# A nanobody against a nucleotidyltransferase domain

The surface this nanobody covers combines β-strands with neighbouring helices and loops. Aromatic and aliphatic side chains make up much of it, with acidic and basic residues among them. It belongs to a nucleotidyltransferase domain-containing protein from the Terrabacteria group, and the sequence shown may be a single domain of that protein.

Target: MSSEKGKGEQVATKLPEGDLLQRILEKIVRGYAPERVILFGSYAYGEPRPESDIDLLIIKETERRPLERWVELKRLLRDRNRLIAVSPLVYTPEEVRERLAMGDMFLEEVLKSGEVLYERPSGSRQ

Starting nanobody: EVQLVESGGGLVQAGGSLRLSCVASGIILSPNLTAWYRQPPGNERDWVATIISRRTFYADSVKGRFTVSRDNAKNTLYLQMNSLEPEDTATYYCWDFRNQIWGQGTLVTVSS

Backbone model:
């Protein structure tokens, strides 16, 4: 159900419909206040299928445990009417550095080739 | 409780092969975000391989010798290790990228 208005005009098929992704991003930015949100996976690099999740790497300074972060985002993004699943992964800046120091090429690819959807301006932390 | 359990390690002579398995129990999960790491004796834990969706990634030191794969029906991650060298001696760990948990580890010892 990709294009109601421009049937057959969506030549850029790597992203979910802009309205859906923008609403998801707005909820995350307003409700979670992350440092950065990066789209990866089939919606960023490939040809998403109807069953494909929207894969997001969310970088957020937090003292919460990883499971707690995931639960918080699931609650924030709850939407009974949305058919496309959102798969958030939340890492702190330090955790990202630790993975990269261990040589994790997957995370390196996400940071280099993923689509940055949001990055907090340096003056807006207050 | 979420638990990752590795198995398949053991003693093998150089040039041999082993297949490691990692079973994710109690995890309601993303089978797409699973990786292998290893910790050689006296050293830090290093990344070995990752499989996500249909893409695989390997450390340079294991390219061409190791193959990561996943059986989604069994929720099991595998690491096929061929042409083993003494430098591959390590405890091998499975990693859950979403939940950031380690498995218990399985020891691989490669003798010359």
């Amino acid at each position: 159900m990709s294009s109601e208005k421009g049937k057959g005009e969506q030549v850029a098929t790597k992203l979910p419909e802009g309205d859906l992704l923008q609403r998801i991003l707005e909820k995350i930015v307003r409700g979670y206040a992350p440092e950065r949100v990066i789209l990866f996976g089939s919606y960023a690099y490939g040809e998403p299928r109807p069953e494909s999740d929207i894969d997001l790497l969310i970088i957020k300074e937090t003292e919460r445990r990883p499971l707690e972060r995931w639960v918080e985002l699931k609650r924030l993004l709850r939407d009974r009417n949305r058919l496309i699943a959102v798969s958030p992964l939340v890492y702190t800046p330090e955790e990202v550095r630790e993975r990269l120091a261990m040589g994790d090429m997957f995370l390196e690819e996400v940071l280099k080739s993923g689509e940055v959807l949001y990055e907090r301006p340096s003056g807006s932390r207050q | 409780e979420v638990q990752l359990v590795e198995s398949g390690g053991g003693l093998v002579q150089a040039g041999g092969s082993l297949r490691l398995s990692c079973v994710a129990s109690g995890i309601i999960l993303s089978p797409n975000l699973t990786a292998w790491y290893r910790q050689p004796p006296g050293n830090e834990r290093d990344w070995v391989a990752t499989i996500i969706s249909r893409r695989t990634f390997y450390a340079d030191s294991v390219k061409g010798r190791f193959t990561v794969s996943r059986d989604n029906a069994k929720n099991t991650l595998y690491l096929q290790m061929n042409s083993l060298e003494p430098e591959d001696t390590a405890t091998y760990y499975c990693w859950d990228f979403r939940n950031q948990i380690w498995g218990q580890g399985t020891l691989v010892t490669v003798s010359s």

Residues are numbered sequentially along each chain, not by an antibody scheme. Every structure and binding outcome here comes from computer prediction, and none is measured.

At the start, the binder's framework residues Y37, R45, W47 and W102 gather around target M102. Its CDR2 lies against target F40, F106 and E109, while CDR3 reaches target P66, W70, L89 to Y91, E95 and R99. Each round mutates the best design so far and is compared with it.

## Round 1: N99H

N99H leaves predicted binding about the same. The asparagine at this CDR3 position only grazes target P66 and L67, and so does the histidine. Binder R54 and F97 pick up contacts with target R49 and D104, with no clear benefit. Position 99 seems too peripheral for this swap to matter, and the starting design stays.

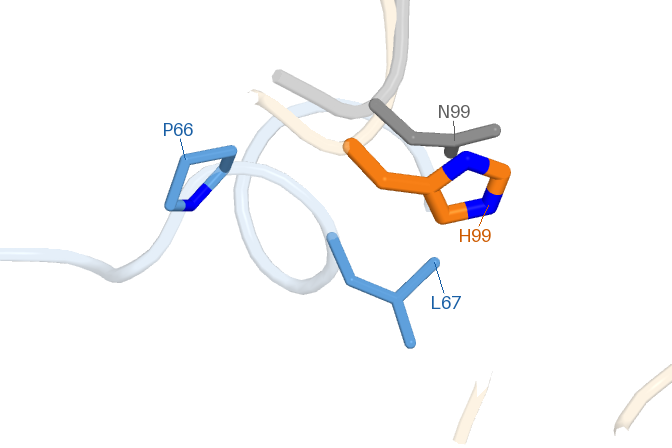
N99H beside target P66 and L67, with the old side chain in gray, the new one in orange and target residues in blue. Here and below, any dashes link polar atoms that lie close in one sampled model; some don't hold up in repeat predictions, and the text doesn't count them.

## Round 2: R98Y

R98Y comes out far behind in the prediction. The CDR3 arginine rests against target W70, whereas the tyrosine variant cannot be placed on the target with confidence. Arginine offers a flexible chain and a flat, positive tip that suits an indole ring, and a rigid, neutral phenol may be a poor substitute. R98 stays.

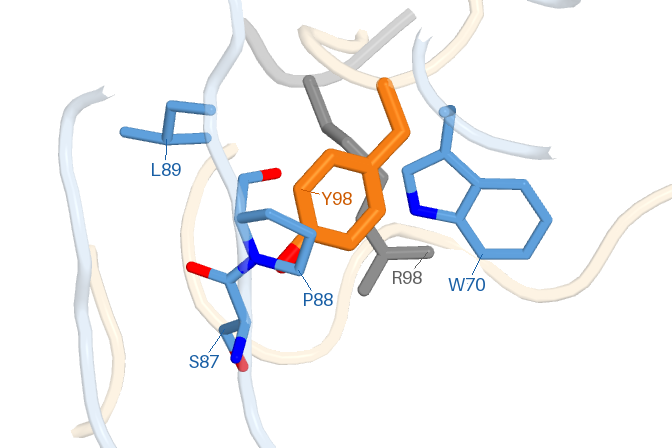
R98Y with target W70, S87, P88 and L89.

## Round 3: L29F

With L29F, predicted binding is stronger. Neither leucine nor phenylalanine at this CDR1 position keeps a steady hold on the target. Elsewhere, binder F97 gains contact with target D104 and leaves L89, while binder I52 and F57 lose touch with target F40 and F106, respectively. These shifts do not explain the gain, though the larger ring may alter how CDR1 sits. L29F is carried forward as the best design so far.

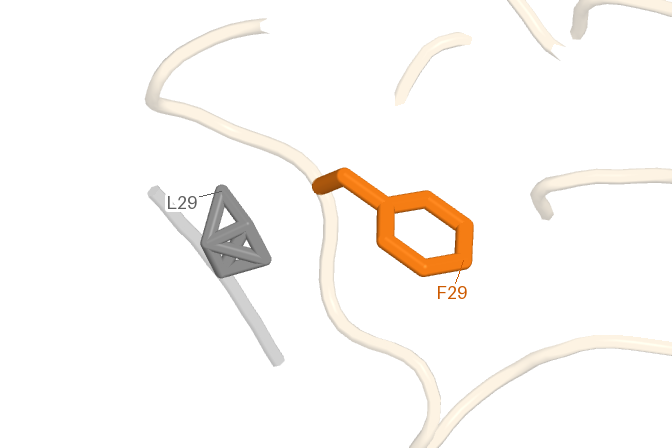
L29F, with no target residue close enough to be drawn.

## Round 4: Q100M

Q100M is predicted to diminish binding sharply. In CDR3, Q100 lies against target P66 and Y91 and forms hydrogen bonds to target E95 and the V90 backbone. Methionine is similar in size but cannot donate a hydrogen bond from its side chain, which may be why no reliable complex emerges. The mutation is dropped.

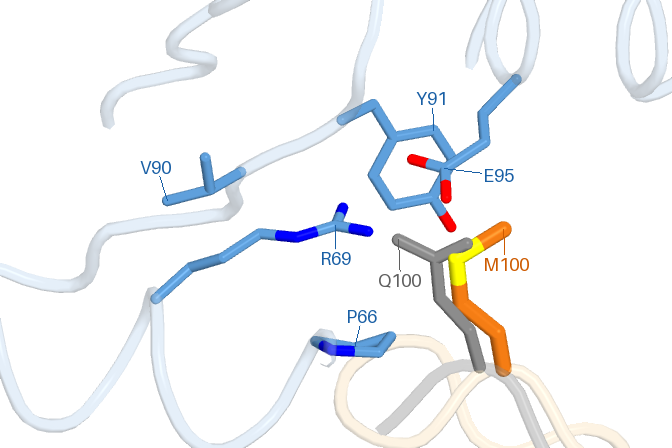
Q100M with target P66, R69, V90, Y91 and E95.

## Round 5: F57Y

F57Y comes out roughly level in the prediction. The CDR2 phenylalanine leans on target E109, and tyrosine keeps that contact while adding a hydrogen bond to it. Binder W102 also gains contact with target R99. A hydrogen bond to an exposed glutamate competes with water, so it may bring little net reward. F57 is retained.

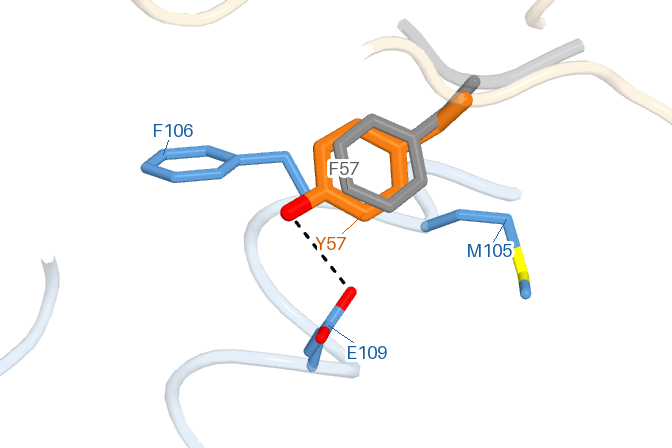
F57Y with target M105, F106 and E109.

## Round 6: Q100F

Predicted binding is much weaker with Q100F. A phenyl ring could in principle lie against target P66 and Y91, but it offers nothing to the E95 carboxylate or the V90 backbone. The variant's placement is uncertain, suggesting that extra hydrophobic surface cannot replace the glutamine amide. Q100 stays.

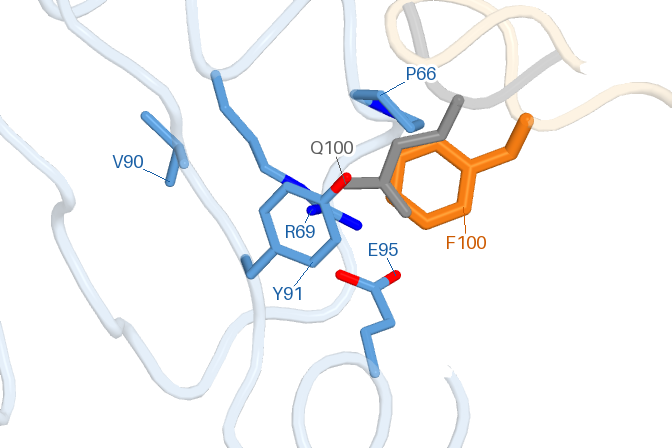
Q100F with target P66, R69, V90, Y91 and E95.

## Round 7: Q100K

Q100K falls far behind in the prediction. Lysine can donate hydrogen bonds and might be expected to pair with target E95, yet the model finds no dependable binding mode. Its longer reach and charged tip may fit poorly where the neutral amide sits, with target R69 nearby. The mutation is set aside.

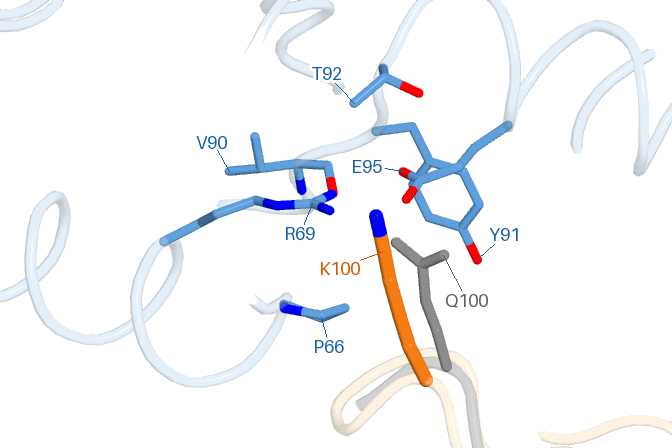
Q100K, laid onto the earlier design's pose, with target P66, R69, V90, Y91, T92 and E95.

## Round 8: T34N

T34N greatly weakens predicted binding. This CDR1 threonine has no consistent contact with the target, so the contacts do not explain why the variant loses a well-defined pose. One possibility is structural: β-branched threonine suits an extended backbone better than asparagine does, and may support neighbouring binder residues. T34 is kept.

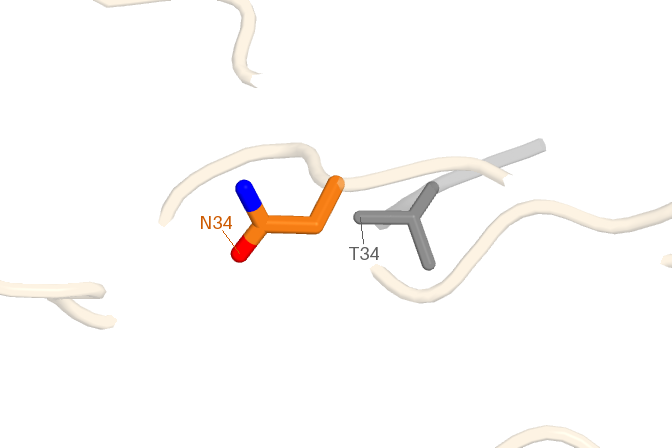
T34N, with no target residue close enough to be drawn.

## Round 9: Q100R

For Q100R, the prediction is much weaker binding. Arginine is rich in hydrogen-bond donors, but the model cannot settle on a complex that replaces glutamine's links to target V90 and E95. As with lysine, a long, positive side chain seems ill suited here despite the nearby acid. The L29F design remains the best so far.

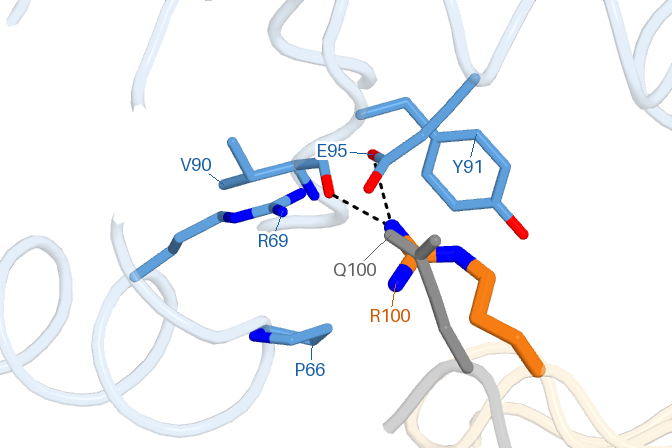
Q100R with target P66, R69, V90, Y91 and E95.

## Round 10: R98Y

R98Y, now on the L29F background, is again predicted to diminish binding heavily. In this design the arginine both touches target W70 and hydrogen-bonds to target S87. The tyrosine variant has no trustworthy placement, and the repeat suggests that the penalty does not depend on the residue at binder position 29. R98 stays.

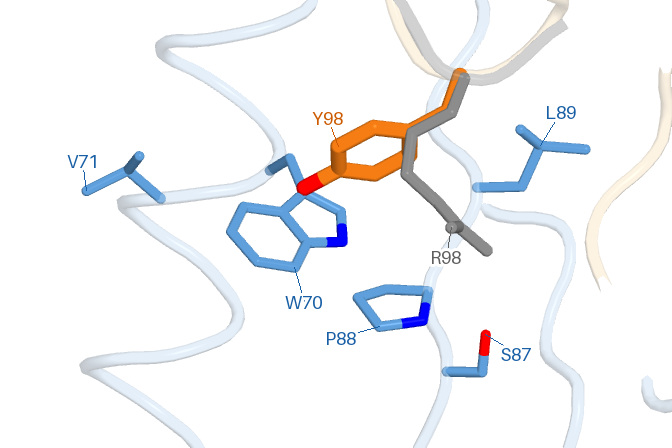
R98Y, laid onto the earlier design's pose, with target W70, V71, S87, P88 and L89.

## Round 11: Q100N

Q100N comes out a long way behind in the prediction. Asparagine keeps the amide and is just one methylene shorter, yet the way this variant binds is left unresolved. Reach probably matters as well as chemistry: the shorter chain may be unable to lie along target P66 and Y91 and still meet E95. Glutamine is retained.

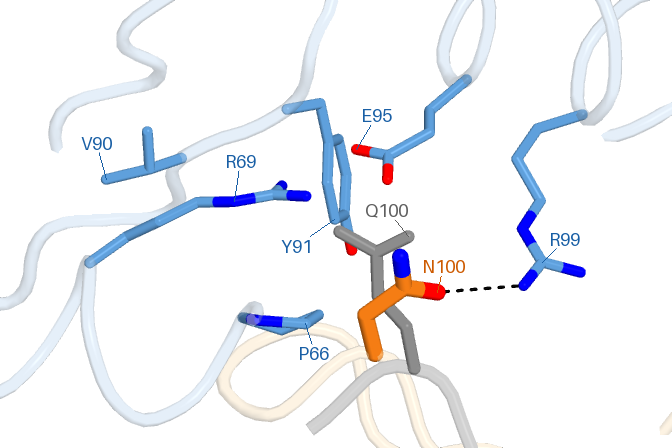
Q100N with target P66, R69, V90, Y91, E95 and R99.

## Round 12: W95D

Predicted binding drops steeply with W95D. The tryptophan at the base of CDR3 lies against target R99, a pairing that can offer both broad contact and a cation–π attraction. Aspartate complements the arginine's charge but removes the ring, and the variant finds no convincing pose. The flat surface is probably worth more than the opposite charge, and W95 stays.

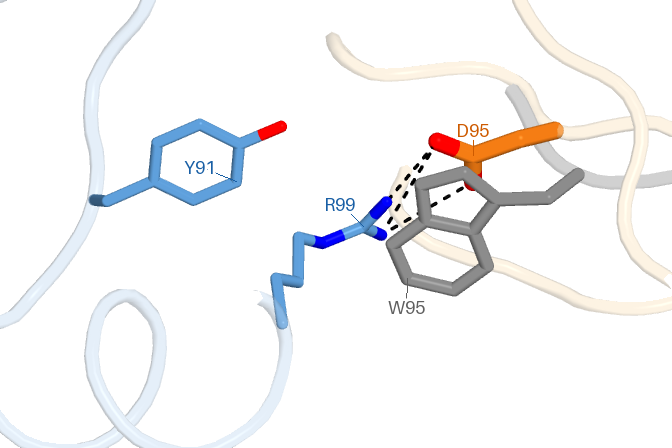
W95D with target Y91 and R99.

## Round 13: Q100Y

Q100Y is predicted to bind far more weakly. Tyrosine pairs a ring with a hydrogen-bonding hydroxyl, but that group sits farther out than glutamine's amide, on a rigid frame. The complex is again uncertain. Together with the earlier substitutions, this suggests that the site by target P66, Y91 and E95 needs a neutral polar group at a particular distance. Q100 is kept.

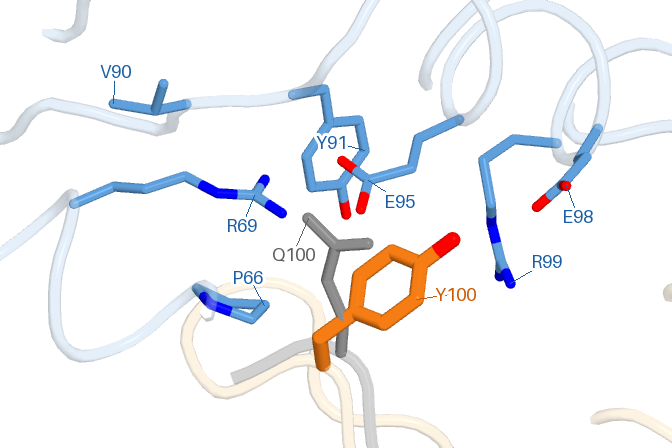
Q100Y with target P66, R69, V90, Y91, E95, E98 and R99.

## Round 14: R98N

R98N comes out behind in the prediction, though by less than R98Y. Asparagine can form hydrogen bonds but lacks the length and charge that arginine brings to target W70 and S87. This variant also has no reliable pose, so polarity alone appears insufficient. The mutation is not kept.

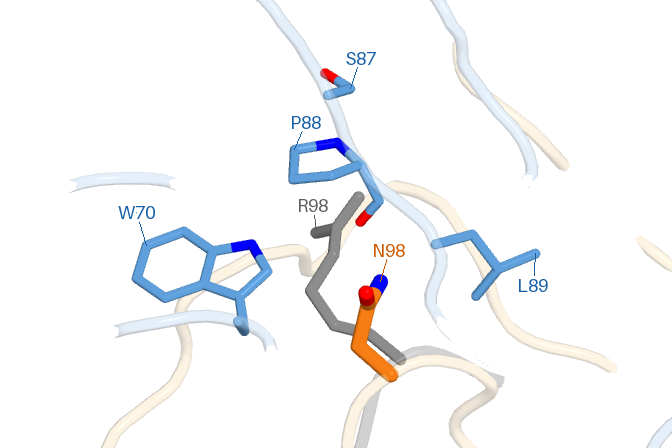
R98N with target W70, S87, P88 and L89.

## Round 15: W95R

With W95R, predicted binding is far weaker. The mutation replaces the indole beside target R99 with another positive charge, and the binder can no longer be positioned with confidence. Repulsion may contribute, but since aspartate also fares badly, loss of the large ring is the simpler explanation. Tryptophan stays.

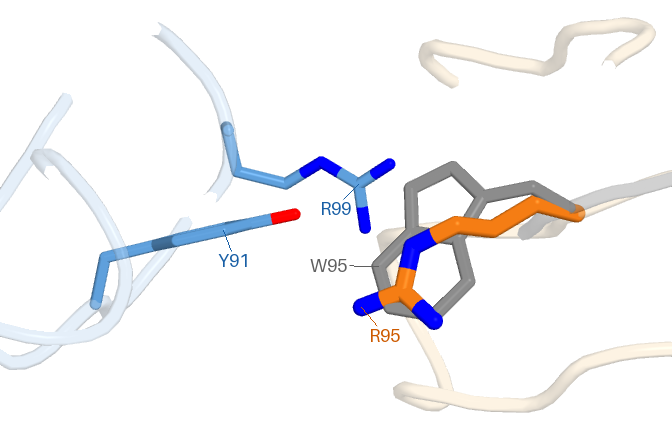
W95R, laid onto the earlier design's pose, with target Y91 and R99.

## Round 16: R98D

R98D is predicted to diminish binding severely. Aspartate shortens the side chain and reverses its charge, and no credible complex replaces the one in which arginine meets target W70 and S87. Tyrosine, asparagine and aspartate all lack a long, flexible chain with a positive tip, which may be what this position needs. The best design so far still carries only L29F.

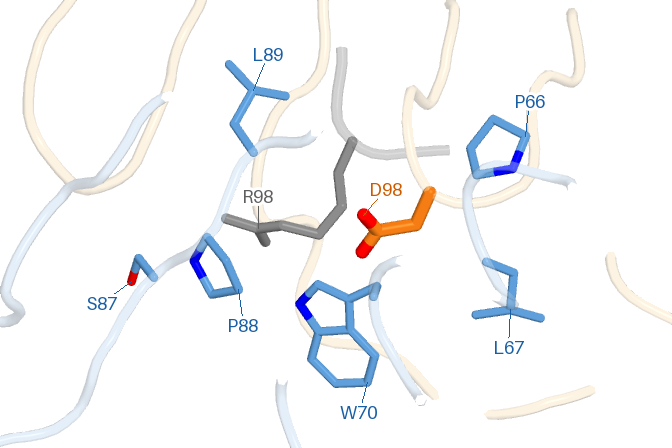
R98D with target P66, L67, W70, S87, P88 and L89.

## Round 17: L33D

L33D comes out far ahead in the prediction. The CDR1 leucine sits against target L89 and F106, whereas aspartate only brushes L89. Meanwhile, binder S53 gains a hydrogen bond to target D55, binder F57 returns to target F106, and binder W102 meets target R99.

Aspartate makes no evident polar bond with the target, so the benefit is probably indirect. Removing the leucine may let CDR2 settle more closely, though this one substitution cannot separate the effects of size and charge. L29F/L33D becomes the best design so far.

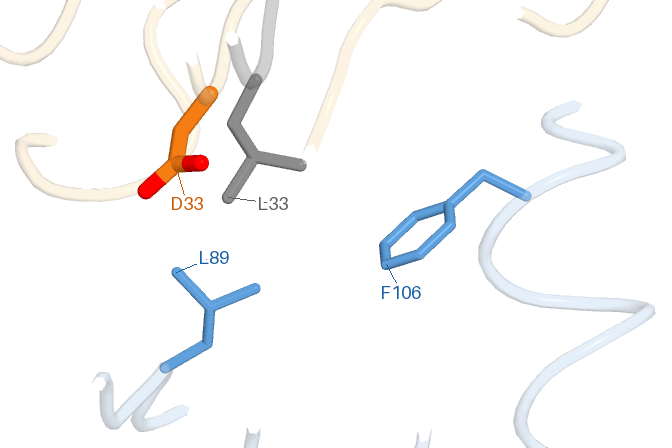
L33D with target L89 and F106.

## Round 18: F97L

F97L is predicted to boost binding. At this CDR3 position, leucine keeps the backbone hydrogen bond to target Y91 and the contact with target F106, giving up phenylalanine's contact with target D104.

Its neighbours rearrange. Binder R98 leaves target W70 to lie against L89 and hydrogen-bond to the P88 backbone, while binder F29 now meets W70. Binder Q100 loses its bond to the target V90 backbone, and binder R55 loses contact with target Y45. The smaller hydrophobic side chain may let CDR3 fit differently along the target strand. L29F/L33D/F97L is carried forward.

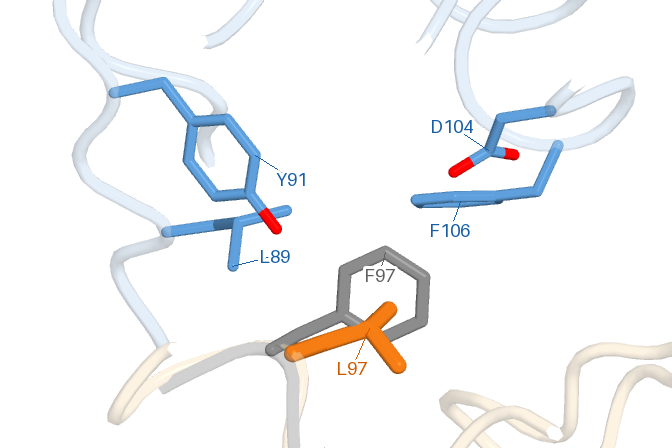
F97L with target L89, Y91, D104 and F106.

## Round 19: F57N

F57N makes predicted binding much weaker. The CDR2 phenylalanine spans target F106 and E109, while asparagine makes no lasting target contact. Losses extend to the framework: binder Y37 parts from target M102, and binder W47 loses both its backbone hydrogen bond with M102 and its contact with target G103.

Binder R98 regains target W70 and binder Q100 regains the target V90 backbone, but this does not compensate. Since tyrosine was tolerated earlier, an aromatic ring here probably helps to seat this side of the binder. F57 stays.

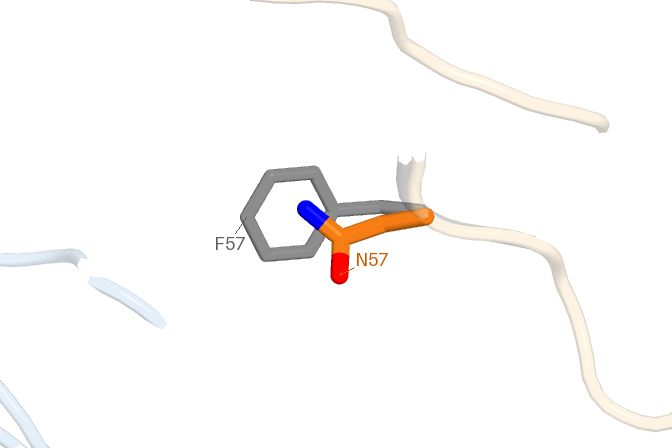
F57N, with the old binder laid onto the new pose and no target residue close enough to be drawn.

## The final design

The best design overall is L29F/L33D/F97L. It comes out far ahead of the starting nanobody in the prediction, and its interface is modelled with confidence.

Final nanobody: EVQLVESGGGLVQAGGSLRLSCVASGIIFSPNDTAWYRQPPGNERDWVATIISRRTFYADSVKGRFTVSRDNAKNTLYLQMNSLEPEDTATYYCWDLRNQIWGQGTLVTVSS

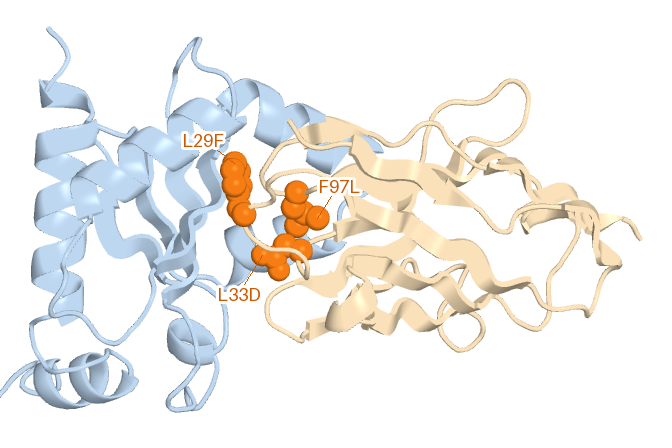
The whole final complex, with the target in pale blue, the binder in pale orange and side chains that differ from the start as orange spheres.

## What this target wants from a binder

Along the target's strand from P88 to Y91, the predictions favor a closely fitted CDR3. Binder L97 bonds through its backbone to Y91 and touches F106, with leucine preferred to phenylalanine. Binder R98 reaches P88 and L89, and W95 covers Y91 and R99. Binder Q100 sets a neutral amide against E95 while lying beside P66 and Y91. Every replacement tried for W95, R98 or Q100 weakens predicted binding.

Around target F106 and E109, the predictions favor an aromatic ring at binder position 57, where a tyrosine hydroxyl adds no clear benefit. In CDR1 they favor aspartate over leucine at 33, and phenylalanine at 29, which ends up against target L67 and W70.

Other contacts in the final model go untested by mutation. Binder Y37, W47 and W102 surround target M102, binder T50 and I52 meet target F106, binder S53 bonds to target D55, and binder R55 forms a salt bridge with target E109.

The predictions argue against trading the rings at binder positions 57 and 95 for polar or charged side chains that lack one, and against choosing a residue merely because its charge opposes a nearby target residue. They also caution against treating positions without steady contacts as free to change, as T34N shows. Here, the fit of neighbouring residues appears to count for more than any single added contact.